# Designing an antibody Fv against a cupin type-2 domain protein

Target, a cupin type-2 domain-containing protein: MSTSATISIVSPAQFDQGTAQTPGCERRAAIAPELNIASAIWGGLFEVGPGSQTGVHHHGEQETIAYVLSGICEIRWGERGETVAKARTGDFIHVPAFLLHMEINPSKQEPFRWVVVRSTATPVVINLPDDAWPTLAVRS

Starting Fv: VH: EVQLQQSGAEVVRSGASVKLSCTASGFGIKAFLFHWVKQRPEKGLEWIGWIYFNVVKRYVPKFQGKATMTADTSSNTAYLQLSSLTSEDTAVYYCNALIILDDKEISYWGQGTLVTVSA VL: DIVMTQSQKFMSTSVGDRVSITCKASQNIGNSLAWYQQKPGQSPKLMIYSARKRATGVPDRFTGSGSGTDFTLTISNMQSEDLADYFCQQSGQSPYTFGAGTKLELK

Structure prediction before any mutation:
């Protein structure tokens, strides 16, 4: 078992879907302990359905690198969610440790998908209560 | 293992202020929401508010002006300051560390701090 | 504020019994309901969140049910260590509010 290093190739049919998620969002592990792959880092796919969004959250000490496979994502951060940027197919995104942020799929028709790599072996998503950002005065 | 150690009991005069502490071990406080809860025997449990270290704070309206929540990452400690104390502030005060990991809630409680307000 | 009502302040029970503790919210709170256990001299302990999800380490004899305004905590095969005060708490609307509690005692 631990006598020789090897390369793991994980096909989409093998991805894990056992993670809890916000309605309209899905996270699928590809490089993770639950697939019997010992790794210091985690890798998987994340999808936000049309018109869906995440909550306000952070990843603890994990840093995250993402690469957008398809769609457009609006990303918000700042103490009140006031900083906004969009990421689209082909973009790389870096999310620092402990940074509060939210992902929004602005499309009513197309899902948003990205590859997600996290700096520790098990994904950490730490959610804040729904009233964390009063940014909804304009958008709700 | 996560543990929350609260500061010792306080006897304070009416009109004074008191600052209670809640020190976490096992995890850094940046991972948790800290809730503060007031308990009086005949009045039950009252939620005071929550703090995400010093970034986001939410208070129940009746405690705005009465309570001030802060946190210090270097000492891994959350604080609750109560001002203009009256007999109505005599209670046990709990800190509660909450982590909402995906959709799973994990909760840890301190042992409570008794505050007694004397005339 | 949403008022949480636990109509029975006091319940007598025996080891092995099935015990049901009720909680009624003054407004629809969906599934945003938690149950806490508190033993004398101890801090509260989370038993159930989101109306029916068991917290880590809580025995499977504890089940939560209900939604909207009417909620129940059920203890099957009650054990002596289950004697405590039980409080419901809503988180559907700020400020979060607690029920007055139900104390379980031996017959």
């Amino acid at each position: 078992m631990s006598t020789s290093a090897t390369i793991s190739i994980v096909s989409p049919a093998q991805f894990d879907q056992g993670t809890a998620q916000t309605p309209g969002c899905e996270r699928r592990a590809a490089i993770a302990p639950e697939l019997n792959i010992a790794s210091a880092i985690w890798g998987g796919l994340f999808e936000v359905g049309p018109g869906s969004q995440t909550g306000v959250h952070h990843h603890g000490e994990q840093e995250t690198i993402a690469y957008v496979l398809s769609g457009i994502c609006e990303i918000r951060w700042g103490e009140r969610g006031e900083t906004v940027a969009k990421a689209r197919t082909g973009d790389f995104i870096h999310v620092p440790a402990f940074l509060l942020h939210m992902e929004i799929n602005p499309s009513k028709q197309e899902p948003f998908r990205w590859v997600v790599v996290r700096s520790t072996a098990t994904p950490v998503v730490i959610n804040l209560p729904d009233d964390a950002w009063p940014t909804l005065a304009v958008r709700s | 293992e996560v543990q929350l150690q609260q500061s010792g009991a306080e006897v304070v005069r009416s009109g004074a202020s008191v600052k209670l502490s809640c020190t976490a071990s096992g995890f850094g406080i940046k991972a948790f929401l800290f809730h503060w809860v007031k308990q009086r025997p005949e009045k039950g449990l009252e939620w005071i508010g929550w703090i995400y270290f010093n970034v986001v704070k939410r208070y129940v309206p009746k405690f705005q002006g009465k309570a001030t929540m802060t946190a210090d990452t270097s000492s891994n400690t959350a604080y609750l300051q109560l001002s203009s104390l009256t007999s109505e502030d005599t209670a046990v005060y709990y800190c509660n560390a909450l982590i909402i990991l995906d959709d799973k809630e994990i909760s840890y409680w301190g042992q409570g701090t008794l505050v007694t307000v004397s005339a | 504020d949403i008022v949480m009502t636990q109509s029975q302040k006091f319940m007598s029970t025996s080891v092995g019994d099935r015990v049901s503790i009720t909680c009624k919210a003054s407004q629809n709170i969906g599934n945003s309901l938690a149950w806490y256990q508190q033993k004398p001299g101890q801090s509260p302990k989370l038993m159930i969140y989101s109306a029916r999800k068991r917290a880590t380490g809580v025995p499977d004899r504890f089940t939560g049910s209900g939604s909207g305004t009417d909620f129940t905590l059920t203890i099957s095969n009650m054990q002596s260590e289950d004697l405590a005060d039980y409080f419901c708490q809503q988180s559907g609307q700020s400020p979060y509010t607690f029920g007055a509690g139900t104390k379980l005692e031996l017959k």

The site is mostly loop: the target's Val124 to Ala132 stretch, a patch formed by His58, Phe98 and Leu100, and Arg27 on a strand. Numbering is sequential along each chain, not by an antibody scheme. All structures and binding effects here are computed, not measured.

## CDR-H2 and its neighbouring loops

Heavy-chain V56G/D103E is predicted to reduce binding sharply relative to the incumbent, the best design so far. Val56 rests against the target's Ala132, while Asp103 only grazes Ala20. Glycine removes that packing and may loosen the loop, but the variant has no reliable pose to confirm this.

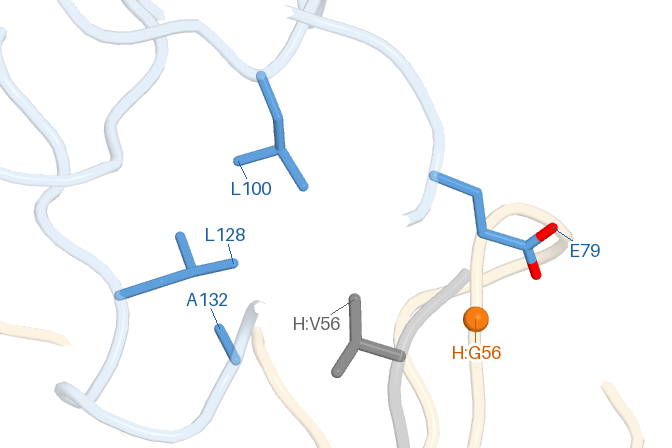
Heavy-chain V56G near target Glu79, Leu100, Leu128 and Ala132, with the old side chain gray, the new one orange and target residues blue. In every panel, a dashed line is a polar contact in that particular model; some don't hold up in repeat predictions, and the text doesn't count them.

Heavy-chain L33A/Y52E/V56P seems to hurt modelled binding badly. Leu33 covers the target's Pro129, and Tyr52 hydrogen-bonds to His58 while lying against Leu100 and Leu128. No trustworthy pose emerges; plausibly, a charged glutamate suits this greasy patch poorly, and proline constrains the loop.

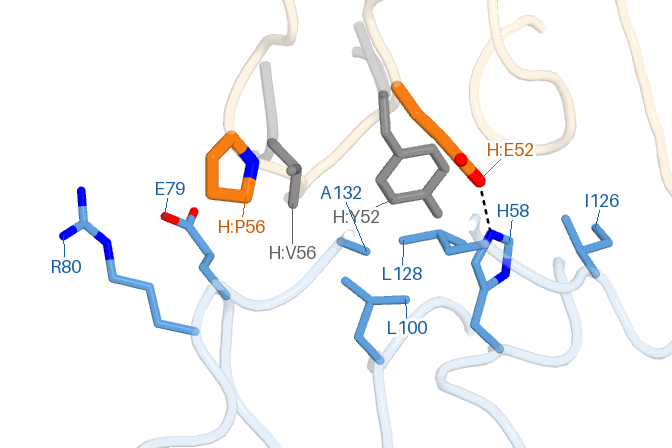
Heavy-chain Y52E/V56P near target His58, Leu100, Leu128 and Ala132.

Carrying heavy-chain K30D/A31I/I100F/D102Y, the binder is severely impaired in predicted binding. The incumbent's Lys30 leans on the target's Phe98, Ile100 pairs backbones with Asn127, and Asp102 forms a salt bridge with Arg27. Tyrosine cannot make that bridge, one possible cause, though the new pose is too uncertain to read.

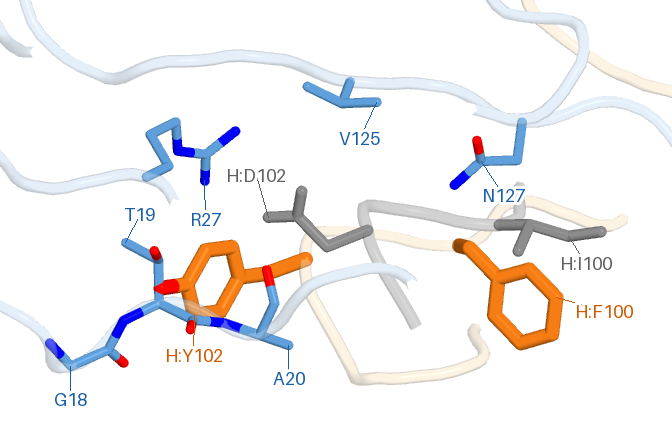
Heavy-chain D102Y/I100F, laid onto the earlier pose, near target Ala20, Arg27, Val125 and Asn127.

Per the model, heavy-chain L33S/W50V/Y52K probably impairs recognition greatly. Leu33, Trp50 and Tyr52 together cover the target's Leu128, Pro129 and Ala132. Losing both rings and the leucine presumably strips away much of that hydrophobic cover, and no dependable pose remains.

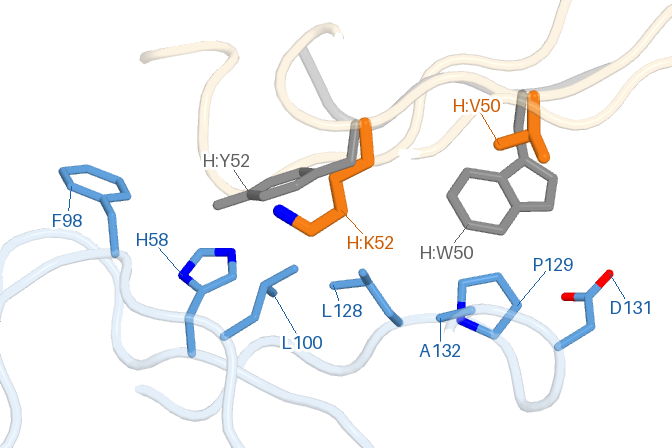
Heavy-chain Y52K/W50V, laid onto the earlier pose, near target His58, Leu128, Pro129 and Ala132.

Here's what heavy-chain R58M/D103W does: it keeps predicted affinity about the same. Arg58's hydrogen bonds to the backbone of target Asp131 and Ala132 disappear, and neither new side chain makes lasting contact. Those bonds look dispensable here. The starting design remains the incumbent.

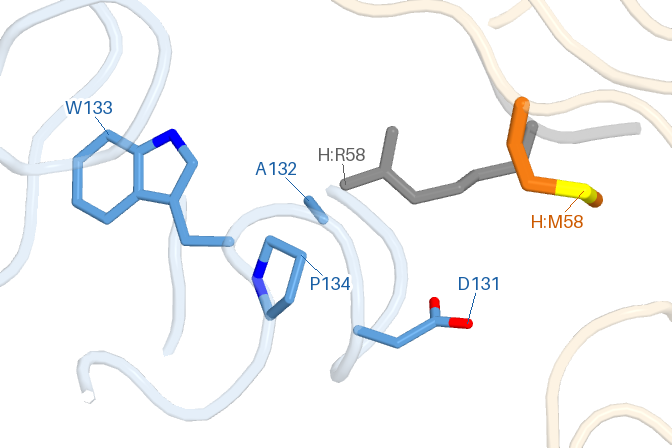
Heavy-chain R58M near target Asp131, Ala132, Trp133 and Pro134.

## CDR-H3 and the target's Val124 to Ala132 stretch

The heavy-chain V56I/L101R variant is predicted to bind more strongly, and becomes the incumbent. Ile56 brushes several target residues, including Ala132, where valine packed more firmly. Arg101 lies against Thr122, whereas leucine met Val124. The pose shifts: heavy-chain Trp50 gains a hydrogen bond to target Asp131, while Tyr52 loses its bond to His58. These trades don't clearly explain the gain.

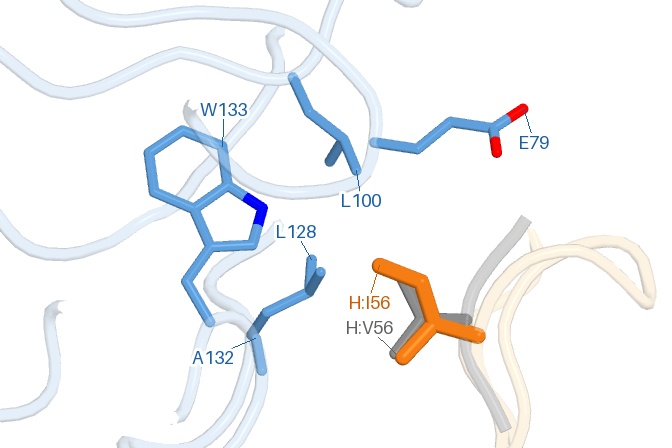
Heavy-chain V56I near target Glu79, Leu100, Leu128, Ala132 and Trp133.

Heavy-chain K30R/I100N improves computed binding, and both replacements are kept. Arg30 packs against the target's Phe98, which lysine by now only skims. Ile100 had paired with the target's Val125 backbone; Asn100 pairs with Asn127 and adds a side-chain hydrogen bond, a natural match between amides. The pose moves again, restoring heavy-chain Tyr52's bond to target His58 but costing Trp50 its bond to Asp131.

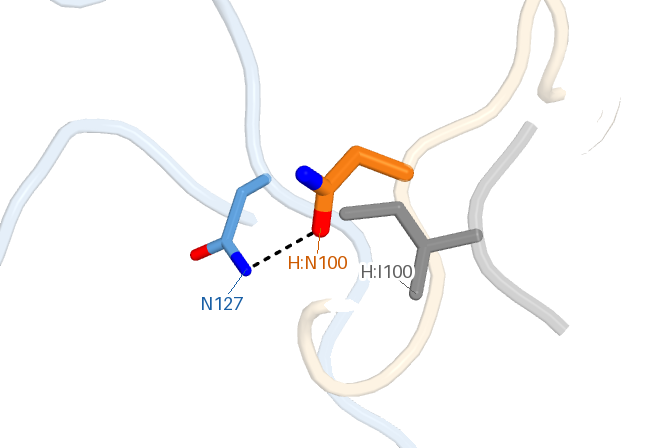
Heavy-chain I100N beside target Asn127, with the old binder laid onto the new pose.

The heavy-chain R58I/N100W change seems to hurt a great deal in the prediction, leaving no credible pose. Isoleucine cannot reproduce Arg58's bond to the target's Ala132 backbone, but methionine was tolerated there earlier. Suspicion therefore falls more on tryptophan, which may be too bulky beside target Asn127.

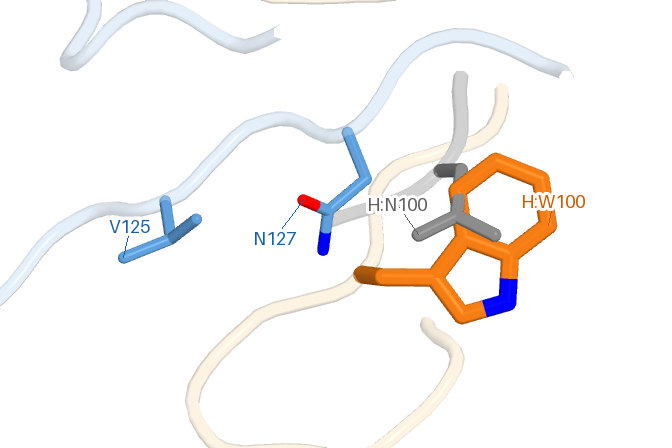
Heavy-chain N100W near target Val125 and Asn127.

With heavy-chain I99V/D103L, expected binding falls far below the incumbent's. Val99 still meets the target's Ile126, while Leu103 swaps aspartate's hydrogen bond to Asn127 for packing on Gln21. That bond may matter in this pose, although position 103 tolerated tryptophan earlier, and the contacts hardly account for so large a drop.

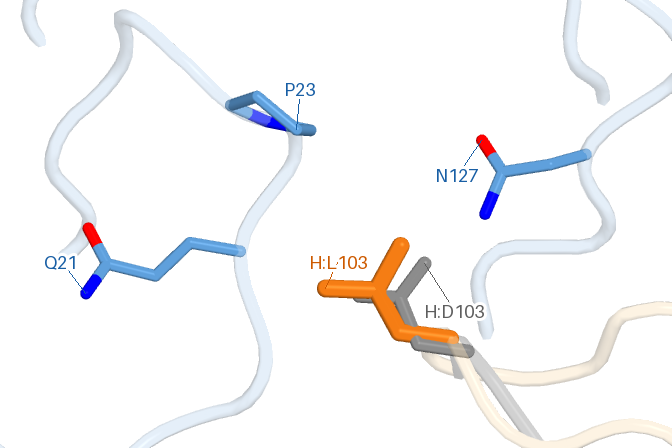
Heavy-chain D103L near target Gln21, Pro23 and Asn127.

Per the model, heavy-chain R58K/D102E with light-chain S94I probably enhances recognition, giving a new incumbent. Glu102 keeps aspartate's hydrogen bonds to target Val125 and forms the Arg27 salt bridge that the previous incumbent lacked, perhaps through its longer reach. Lys58 bonds to the backbone of target Asp131 as well as Ala132, and light-chain Ile94 packs against Asp131, which serine barely reached. Any of these could contribute.

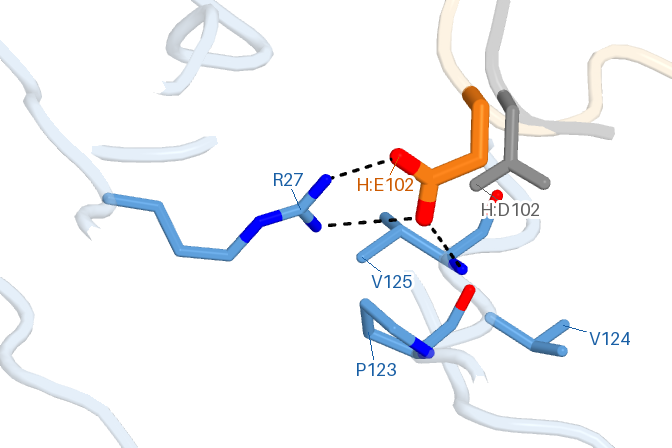
Heavy-chain D102E near target Arg27, Pro123, Val124 and Val125.

## Around the target's His58, Phe98 and Asp131

Heavy-chain R30I/Y52F with light-chain S91F/Y96H lowers predicted affinity steeply. Ile30 still meets the target's Phe98, and Phe52 retains the ring packing but lacks the hydroxyl that bonded to His58. Light-chain His96 keeps tyrosine's hydrogen bond to target Asp131 without its packing, and position 91 makes no stable contact either way. The missing hydroxyl is a reasonable suspect, though not an isolated one.

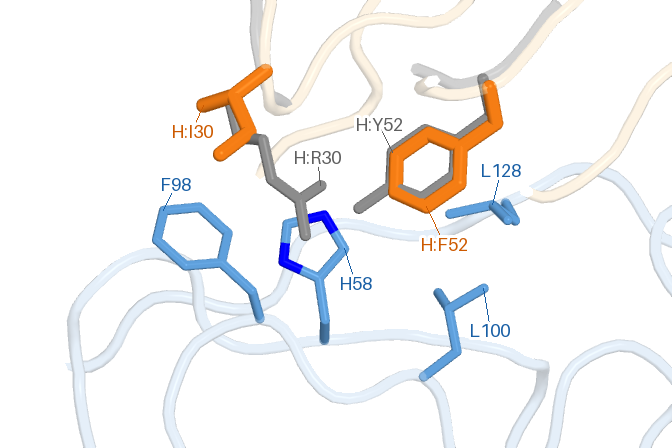
Heavy-chain Y52F/R30I near target His58, Phe98, Leu100 and Leu128.

The heavy-chain A31M/L33V/V55I/I99Q variant probably binds more strongly, by the model, and takes over as incumbent. Met31 settles against the target's Gly60, Phe98 and Ile126, apparently filling space that alanine left open. Val33 draws back from target Leu128 and Pro129, while Ile55 and Gln99 preserve the contacts with Glu79 and Ile126. New hydrogen bonds link heavy-chain Arg30, Trp50 and Arg101 to target His58, Asp131 and Pro123, respectively.

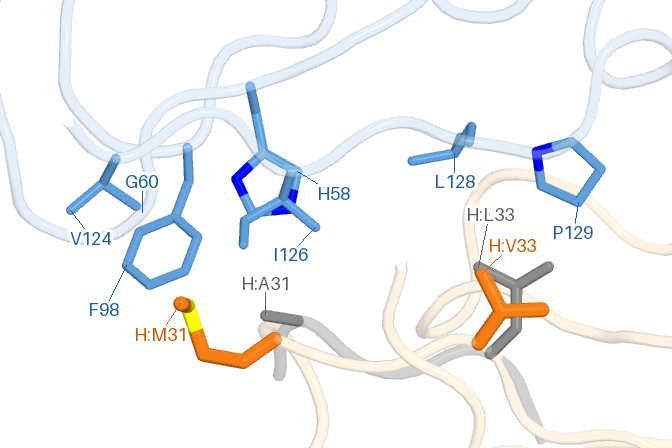
Heavy-chain A31M/L33V near target Gly60, Phe98, Ile126, Leu128 and Pro129.

Heavy-chain Y52L with light-chain Y96S reduces predicted binding drastically. Leu52 holds on to the target's Leu100 but loses His58 and Leu128, and Ser96 no longer engages Asp131. Hydrogen bonds from heavy-chain Arg30, Asn100 and Arg101 also go, suggesting that the tyrosines help seat the wider interface.

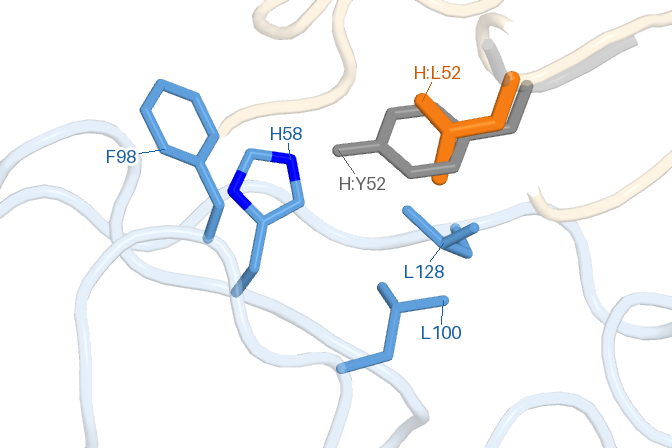
Heavy-chain Y52L near target His58, Phe98, Leu100 and Leu128.

Heavy-chain Y52N/I55P/I56L with light-chain Y96H seems to hurt modelled binding, plainly but less severely. Asn52 gives up the target's His58 and only brushes Leu100 and Leu128. Pro55 nearly lets go of Glu79, Leu56 still covers Ala132, and His96 again bonds to Asp131 without packing. New contact between heavy-chain Asn54 and target Leu100 may partly compensate.

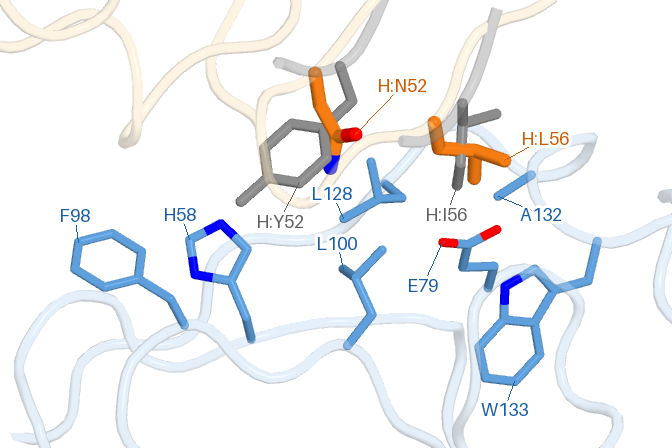
Heavy-chain I56L/Y52N near target His58, Leu100, Leu128 and Ala132.

## The whole interface

The best design carries heavy-chain K30R/A31M/L33V/V55I/V56I/R58K/I99Q/I100N/L101R/D102E and light-chain S94I. It is predicted to bind far better than the start, with a confidently modelled interface.

Final Fv: VH: EVQLQQSGAEVVRSGASVKLSCTASGFGIRMFVFHWVKQRPEKGLEWIGWIYFNIIKKYVPKFQGKATMTADTSSNTAYLQLSSLTSEDTAVYYCNALQNREDKEISYWGQGTLVTVSA VL: DIVMTQSQKFMSTSVGDRVSITCKASQNIGNSLAWYQQKPGQSPKLMIYSARKRATGVPDRFTGSGSGTDFTLTISNMQSEDLADYFCQQSGQIPYTFGAGTKLELK

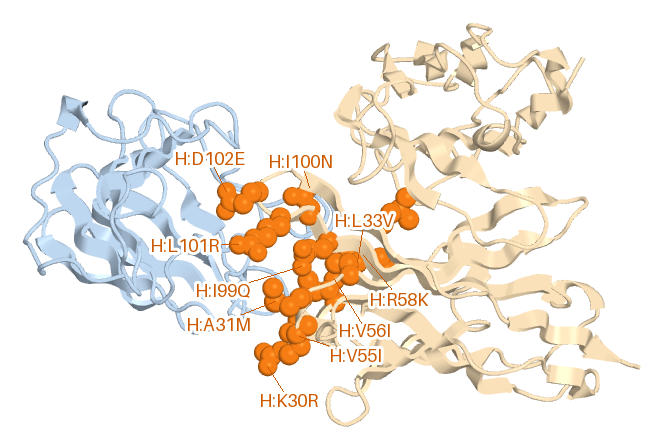
The final complex, with the target pale blue, the binder pale orange and side chains that differ from the start as orange spheres.

Every variant combines replacements, so individual preferences are inferences. The predictions favor a CDR-H3 that pairs backbones with the target's Val125 and Asn127, with a small amide at heavy-chain 100 and an acid, preferably glutamate, at 102 facing target Arg27. They favor heavy-chain Arg30 and Met31 over target Phe98, Tyr52 for both ring packing and the hydrogen bond to target His58, and Ile56 by target Ala132. Around target Asp131, they favor heavy-chain Trp50 and Lys58 with light-chain Ile94 and Tyr96.

The things to avoid, on these predictions, are replacing heavy-chain Tyr52 or light-chain Tyr96, aromatic bulk at heavy-chain 100 or 102, and glycine or proline at heavy-chain 56.